Changing a minibinder against a Cyclophyllidea aldo-keto reductase

The target is aldo-keto reductase family 1, member B4, from Cyclophyllidea.

Target sequence: MEELVTAGLVKSIGVSNFNKRQLERILAMCTIPPAVNQIEVNLHCLNTKLIEFCRCKNILVEGYALIGSPGFMQRKDKPLLEEESVLEIAERHKKTPAQVLLRHGLQRGIVVLIKSVTPERIKSNFDVFDFELTDAEMKKLNATGSKKRYFVFPSLKEHPEYPFHDEY

Starting binder: GNHWRDWPGPHIFIYVPRSNKAAIERVEQESRDKIRELKIKKKDYHIEVDYPSPNEVVITVSIKDEDDAILFVLMMLNN

Predicted complex (target, then binder):
Amino acid sequence: MEELVTAGLVKSIGVSNFNKRQLERILAMCTIPPAVNQIEVNLHCLNTKLIEFCRCKNILVEGYALIGSPGFMQRKDKPLLEEESVLEIAERHKKTPAQVLLRHGLQRGIVVLIKSVTPERIKSNFDVFDFELTDAEMKKLNATGSKKRYFVFPSLKEHPEYPFHDEY
Amino acid sequence: GNHWRDWPGPHIFIYVPRSNKAAIERVEQESRDKIRELKIKKKDYHIEVDYPSPNEVVITVSIKDEDDAILFVLMMLNN
């Protein structure tokens, strides 16, 4: 039987919303590791430990919801785009709040996902590669969040395979 | 709406070059064959084909059970 990856039929295989334990189960038995783990990453959900774990295992992190999900939230927190730290840094760099949040993700080594926008369009249309956030600005942004993820799927919390009970 | 887009558990993405139509059909069929081999019931999985860019096809396999999802991933990675 011809192997899908070695025959060039499959470029790569990725996963989403896998926590550390779930990734460890795959890595213990795989010949070729998954290329990608797609997870929520934003100021309220930095996911720093899981990102570092993936980096150490050469698993690329693709972050979703970097600028938040305004239609999904029922909590009283202000939108990420309206956080004072974000607005201040955006004004300093003459950029939009969205550009600051996207640049923050990029400087953490995260592939940026925006719903209905290709990576090529992000590079060409969002103008996030012509400036750099300082270490102090990155630290200030990292301290901004509430540590609550946007995507928790509460109707599924009692499912035994629910991935968001673990710290990471 | 499609409740599988809201499923918080495992999704498996299989990236296939768009230029190879036969590869797309073969990889989708291989995915269905492995689902059948694992005896995963129709209510416990979903397969969707997306075209996110001119050069790429993504076959997304969603599987409710963690053990089944891990075995599926291993079968695809080690195949």

Every structure here, and every gain, loss or lack of change, is estimated by computation rather than measured.

Q: Round 1 makes the swaps P17K in a binder loop and E30Q in helix 1. What happens?

A: Predicted affinity rises. Pro17 only grazes the target, whereas Lys17 forms a backbone hydrogen bond with target Leu9 and lies against Leu9, Val10 and Lys11. Lysine has the backbone NH that proline lacks, which may help. Gln30 also meets target Thr6, so neither swap earns sole credit. This design becomes the parent sequence.

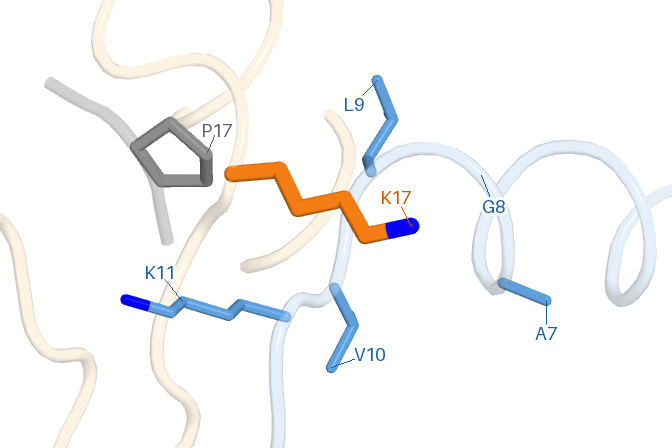
P17K beside target Leu9, Val10 and Lys11, with the old side chain gray, the new one orange and target residues blue. Throughout, dashed lines are the polar contacts of just the one model drawn; the text follows the consensus of the predictions, so the two can differ.

Q: Round 2 tries R26W in helix 1 and N79S at the binder's C-terminus. How does it fare?

A: Computed binding goes down. Trp26 leaves target Leu9 for Met1 and Leu4, while Ser79 trades contact with target Glu3 for backbone bonds to Met1 and Glu2. Binder Ile14, Tyr15 and Val27 lose hydrophobic contacts, which may outweigh those additions. The parent sequence stays.

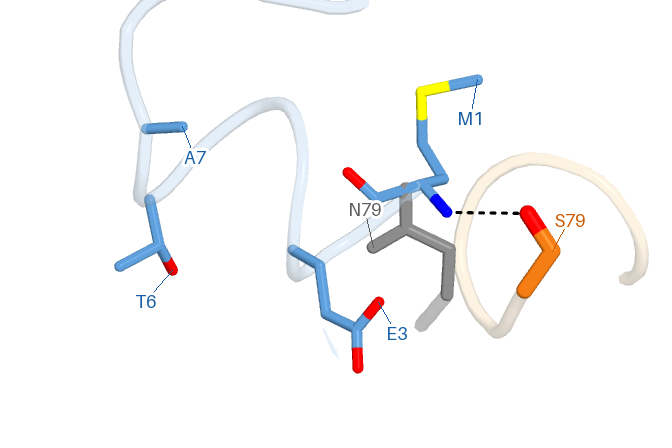
N79S near target Met1, Glu3 and Thr6.

Q: Round 3 combines K17E and D65L in loops with D67P and I70F in helix 2. What follows?

A: A large predicted loss, and the swaps are dropped. Glu17 forms a salt bridge with target Lys11 but loses the backbone bond to Leu9. Pro67 gives up a salt bridge to target Arg25, and Leu65 finds no lasting partner. Phe70 touches more of the target, including Phe18 and Gln22, but the binder shifts position.

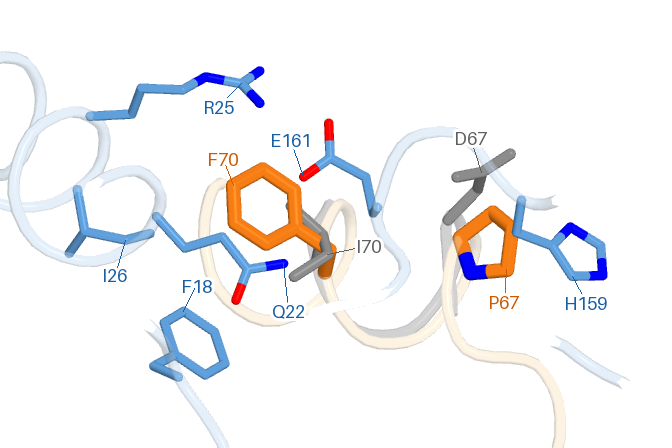
I70F and D67P near target Phe18, Arg25 and His159, with the earlier binder overlaid on the variant's pose.

Q: Round 4 makes F13Y in the binder's first strand and K17R in the loop after it. What is the effect?

A: Predicted affinity holds about level, so the parent sequence stays. Tyr13 keeps phenylalanine's contacts with target Gly14 to Ser16 and Gln38, adding hydrogen bonds to Ser16 and Gln38. Arg17 retains the backbone bond to target Leu9 but loses Val10. Both swaps seem to preserve the main interactions.

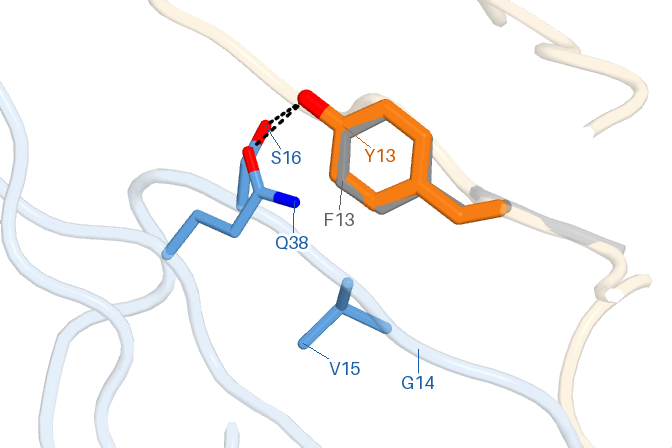
F13Y with target Gly14, Val15, Ser16 and Gln38.

Q: Round 5 pairs R26W with N79I. What does the model give?

A: Computed binding goes down sharply, and neither swap is kept. Trp26 again abandons target Leu9 for Leu4, and Ile79 loses target Glu3. Binder Val27 also comes off Leu9, and Lys17 loses its backbone bond there. Tryptophan may be too bulky for this site, though it is never tested alone.

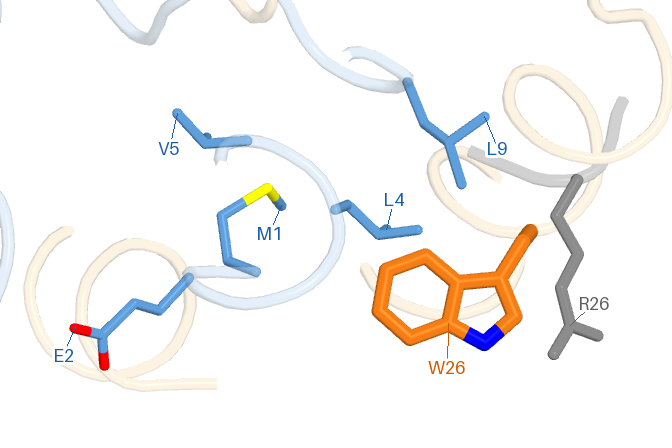
R26W among target Met1, Leu4 and Leu9.

Q: Round 6 introduces F13V in the strand and E66R in helix 2. Which way does it go?

A: The variant is much less likely to bind, by the model, and is discarded. Val13 keeps the backbone bond to target Gly14 but loses the ring's packing. Glu66 forms salt bridges with target Arg21 and Arg25, and Arg66 loses both, as expected when a charge is reversed beside a positive patch.

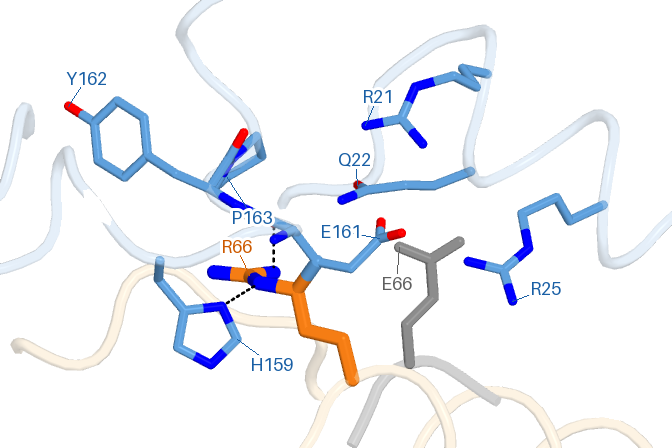
E66R near target Arg21, Arg25 and Glu161.

Q: Round 7 makes F13R in the strand, K64R in a loop, and E66Q and L77Y in helix 2. What results?

A: Predicted affinity falls steeply, and the parent sequence stays. The model cannot place this binder reliably, so its contacts are unknown. Plausible causes include losing the Phe13 ring, neutralizing Glu66, and crowding the spot where Leu77 meets target Ile13, Pro33 and Pro34.

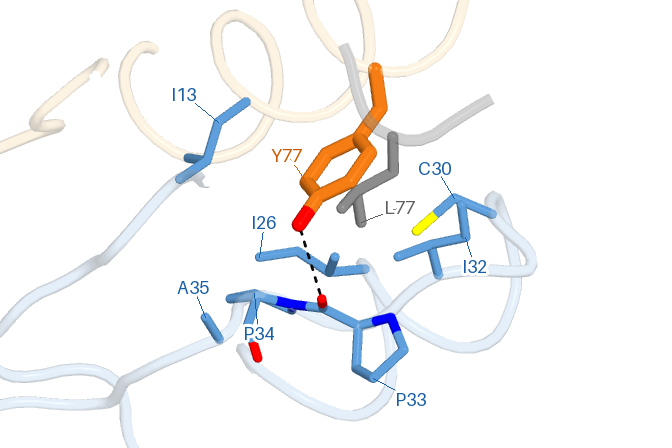
L77Y with target Ile13, Pro33 and Pro34.

Q: Round 8 changes helix 2 with I70L and L77W. How does the design respond?

A: With a large predicted loss, so neither swap is kept. Again, no dependable bound structure emerges. Tryptophan may overfill the Leu77 site, but leucine could also fit target Arg25 and Ile26 less well than Ile70 does.

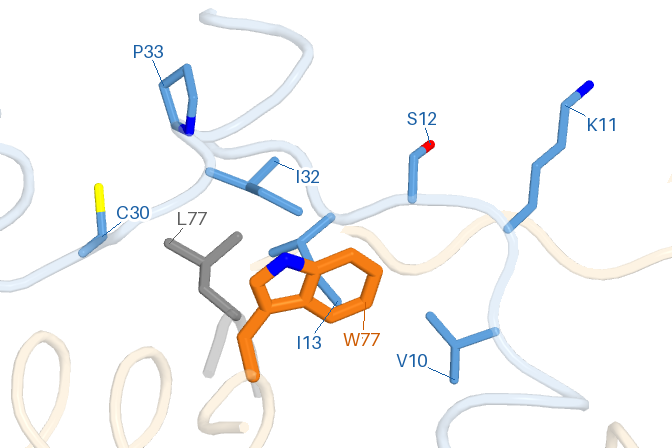
L77W overlaid on the earlier pose, near target Ile13, Ile32 and Pro33.

Q: Round 9 tries A23V in helix 1 and L77T in helix 2. What happens?

A: Computed binding is about unchanged, and the parent sequence stays. Val23 rests more fully on target Leu9 than alanine does. Thr77 keeps target Ile13 and exchanges Pro33 and Pro34 for Ile32. A smaller residue seems tolerable at 77, at least alongside Val23.

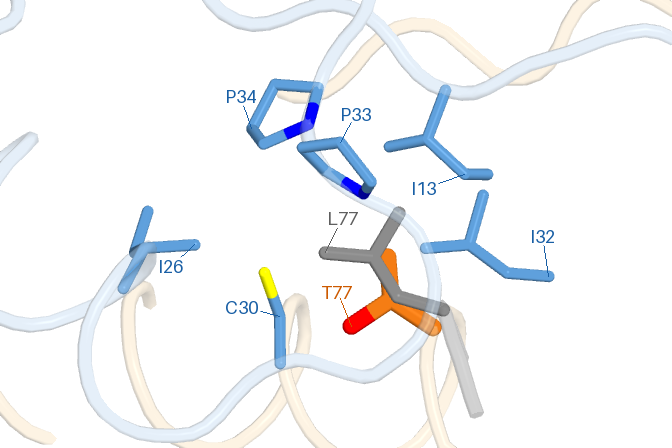
L77T beside target Ile13, Ile32 and Pro33.

Q: Round 10 combines P8A in the strand, Y15H and V16D in the following loop, and E66Y in helix 2. What is the net effect?

A: Predicted affinity hardly moves, and nothing is carried forward. The binder shifts, and Tyr66 replaces the salt bridges with packing that includes target Phe18, Phe153 and Pro163. Ala8 leaves proline's hydrophobic patch for target Phe151 and a backbone bond to Asn17. His15 loses target Ile13, while Asp16 meets target Lys11. These changes may cancel out.

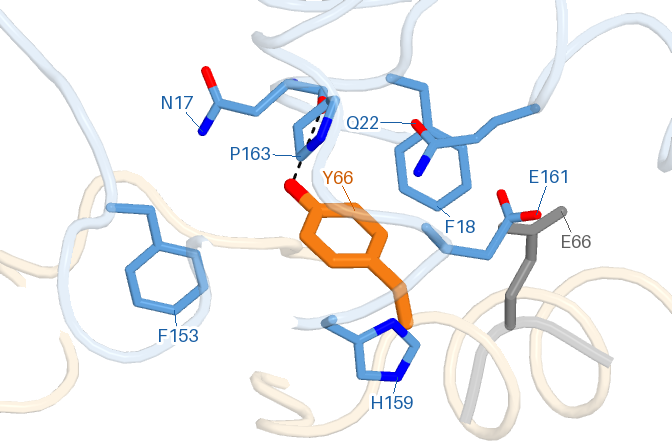
E66Y among target Phe18, Gln22, Phe153 and Pro163.

Q: Round 11 makes P8L in the strand and R26I in helix 1. How does it fare?

A: This is a predicted gain, and both swaps enter the parent sequence. Leu8 leaves the patch around target Phe153 and Tyr162 for Phe72 and Phe151, and the backbones of binder Leu8 and Gly9 bond to target Asn17. Removing proline may free the strand to make these bonds. Ile26 stays on target Leu9, a natural partner for a nonpolar side chain. Either swap could be responsible.

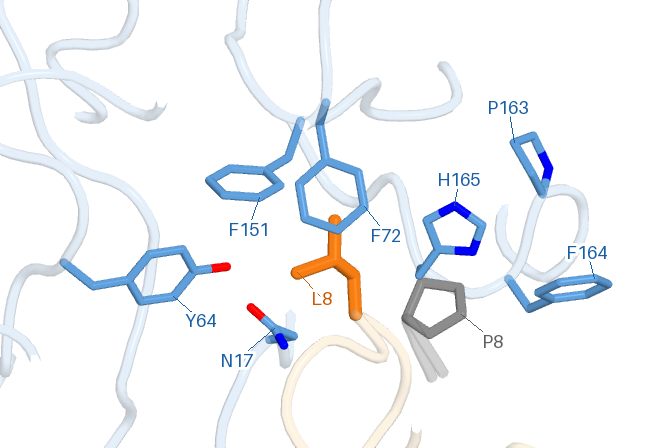
P8L near target Asn17, Phe72 and Phe151.

Q: Round 12 tries F13P in the strand and K34I in helix 1. What follows?

A: Predicted affinity falls a long way, and both are dropped. Pro13 still bonds to target Gly14 but no longer reaches Ser16 or Gln38, and the strand's bonds to target Asn17 disappear. Binder position 34 has no stable target contact before or after, making proline the likelier cause.

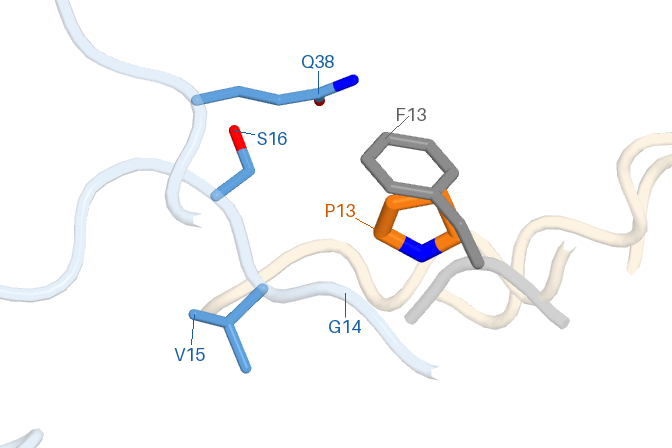
F13P with target Gly14, Val15, Ser16 and Gln38.

Q: Round 13 introduces Y15Q in the loop and Q30E in helix 1. Which way does it go?

A: Computed binding goes down, so the parent sequence stays. Gln15 keeps the backbone bonds to target Lys11 and Ser12 but loses the ring's packing against Ser12 and Ile13. Glu30 leaves target Thr6 for the Met1 backbone, and binder Lys17 loses packing on target Leu9 and Val10. The new polar contacts apparently do not compensate.

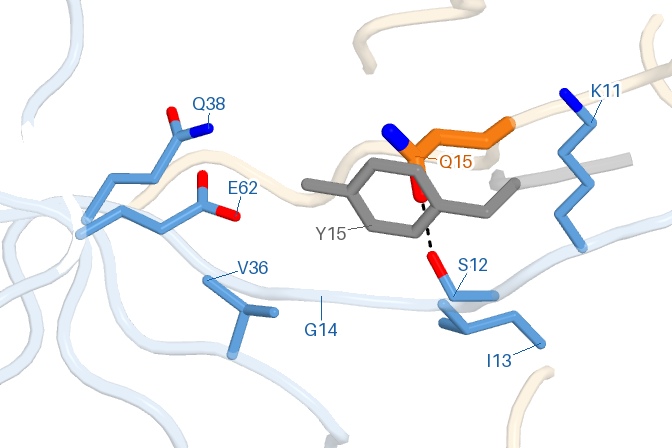
Y15Q beside target Lys11, Ser12 and Ile13.

Q: Round 14 makes H11R in the strand and E66D, I70E and L77E in helix 2. What results?

A: By the model, this variant is less likely to bind, and it is set aside. The shorter Asp66 loses the salt bridges to target Arg21 and Arg25, although Glu70 picks up Arg25. Arg11 keeps only its backbone bond to target Ser16. Glu70 and Glu77 put charges against target Ile26 and Ile13, which is probably costly.

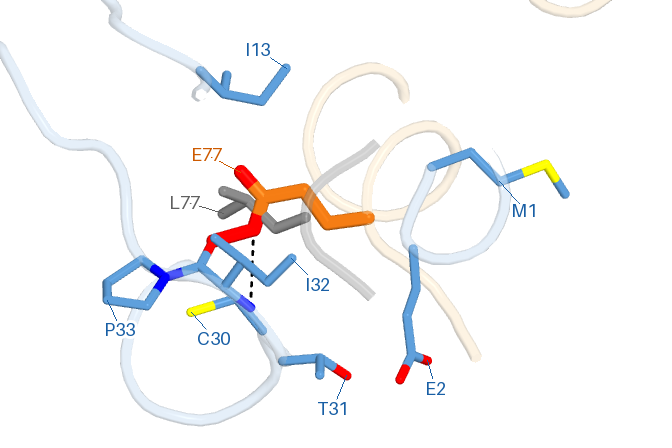
L77E near target Ile13, Ile32 and Pro33.

Q: Round 15 places D6F, P10I, F13Y and Y15P in and around the strand. What happens?

A: Predicted affinity rises, and all four join the parent sequence. The strand slides by two residues: Tyr13 takes over Tyr15's pairing with target Lys11 and Ser12, and His11 fills Phe13's former site at target Gly14. Phe6 reaches target Gly71 and Phe72, where aspartate made no contact. Ile10 loses proline's contact with target Phe18, and Pro15 rests on target Lys11. The gain may reflect the whole rearrangement.

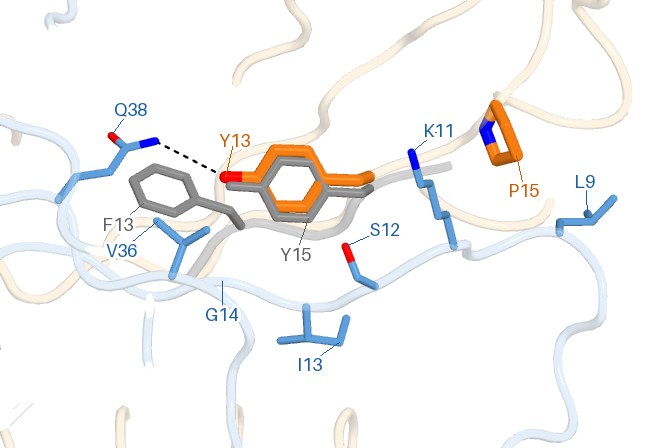
F13Y and Y15P near target Lys11, Ser12 and Gln38, with the earlier binder overlaid on the variant's pose.

Q: Round 16 makes L8I in the strand and V73I in helix 2. What is the effect?

A: A large predicted loss, and neither is kept. Leu8 now lies against target Asn17, Phe18 and Gln22, whereas Ile8 retains only Phe18. Ile73 keeps target Val15 and Ile26 and adds Phe18. Crowding around that ring is possible, but the contacts do not explain so large a drop.

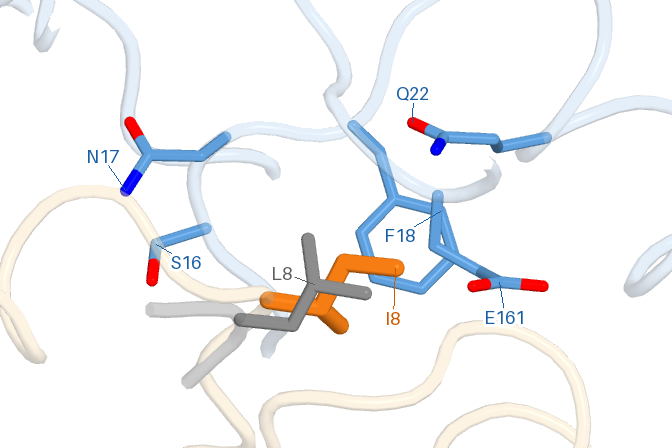
L8I with target Asn17, Phe18 and Gln22.

Q: Round 17 combines Y13F and I14L in the strand, P15R in the loop and I26R in helix 1. How does it fare?

A: Computed binding stays about level, and the parent sequence stands. Arg15 gains a backbone bond to target Leu9, and Leu14 meets target Val10. Perhaps offsetting this, Phe13 loses the hydrogen bond to target Gln38 and Arg26 only brushes Leu9.

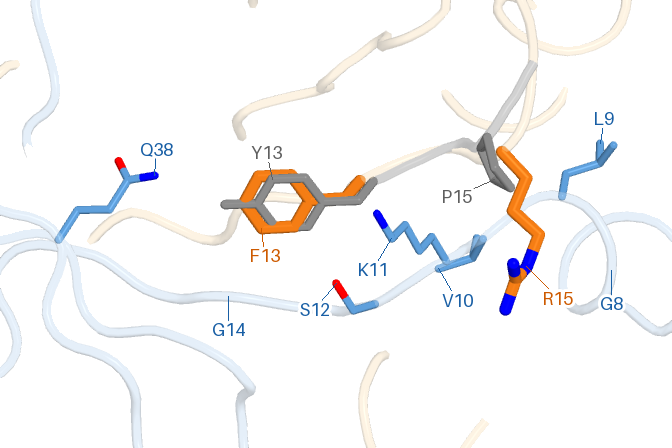
Y13F and P15R beside target Leu9, Lys11, Ser12 and Gln38.

Q: Round 18 tries R5K in the N-terminal loop and L74K in helix 2. What follows?

A: Predicted affinity is much the same, and neither is adopted. Lys5, like arginine, bonds through its backbone to target Asn17 and sits near the positive Lys115. Lys74 loses target Ile26 but keeps Met29 and Cys30, perhaps using its long nonpolar stem. Binder Asn78 loses bonds to the target backbone at little apparent cost.

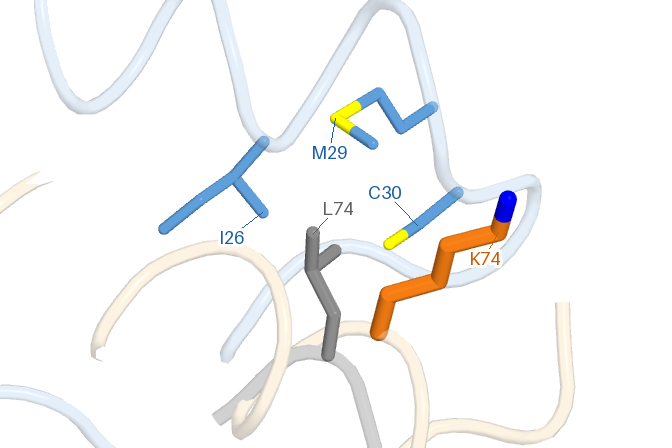
L74K with target Ile26, Met29 and Cys30.

The best design comes from round 15 and carries D6F, P8L, P10I, F13Y, Y15P, P17K, R26I and E30Q. Its predicted affinity is far above the starting binder's, and its interface is modelled with confidence.

Final sequence: GNHWRFWLGIHIYIPVKRSNKAAIEIVEQQSRDKIRELKIKKKDYHIEVDYPSPNEVVITVSIKDEDDAILFVLMMLNN

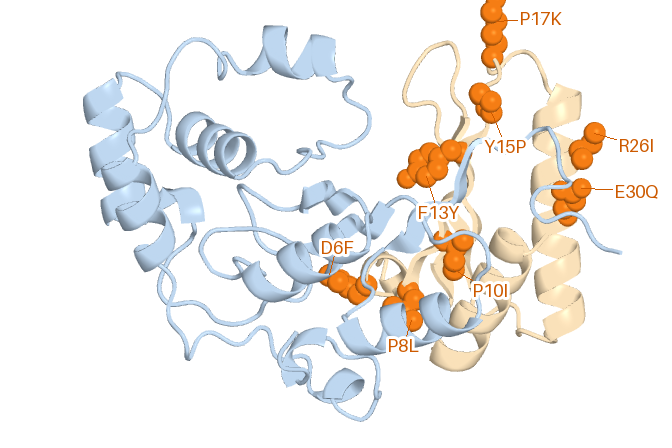
The final complex, with the target pale blue, the binder pale orange and side chains that differ from the start as orange spheres.

The predictions favor a binder strand that pairs with the target backbone from Lys11 to Ser16 and also bonds to Asn17. They favor rings at the sites beside target Gly14 and Ser12, filled by binder His11 and Tyr13 in the final alignment. Nonpolar residues surround this pairing: binder Phe6 on target Phe72, Leu8 on target Phe18, and Ile26 and Val27 on target Leu9. In helix 2, acidic Glu66 and Asp67 face the target's Arg21 and Arg25 patch, while aliphatic Ile70, Val73 and Leu77 cover target Ile26, Val15 and Ile13. Binder position 74 appears more forgiving.

Because the swaps come in groups, what to avoid is an inference. The predictions disfavor designs that remove the rings from those strand sites, put tryptophan at binder position 26, place arginine, glutamine or aspartate at 66, put a large aromatic or glutamate at 77, or combine isoleucines at 8 and 73.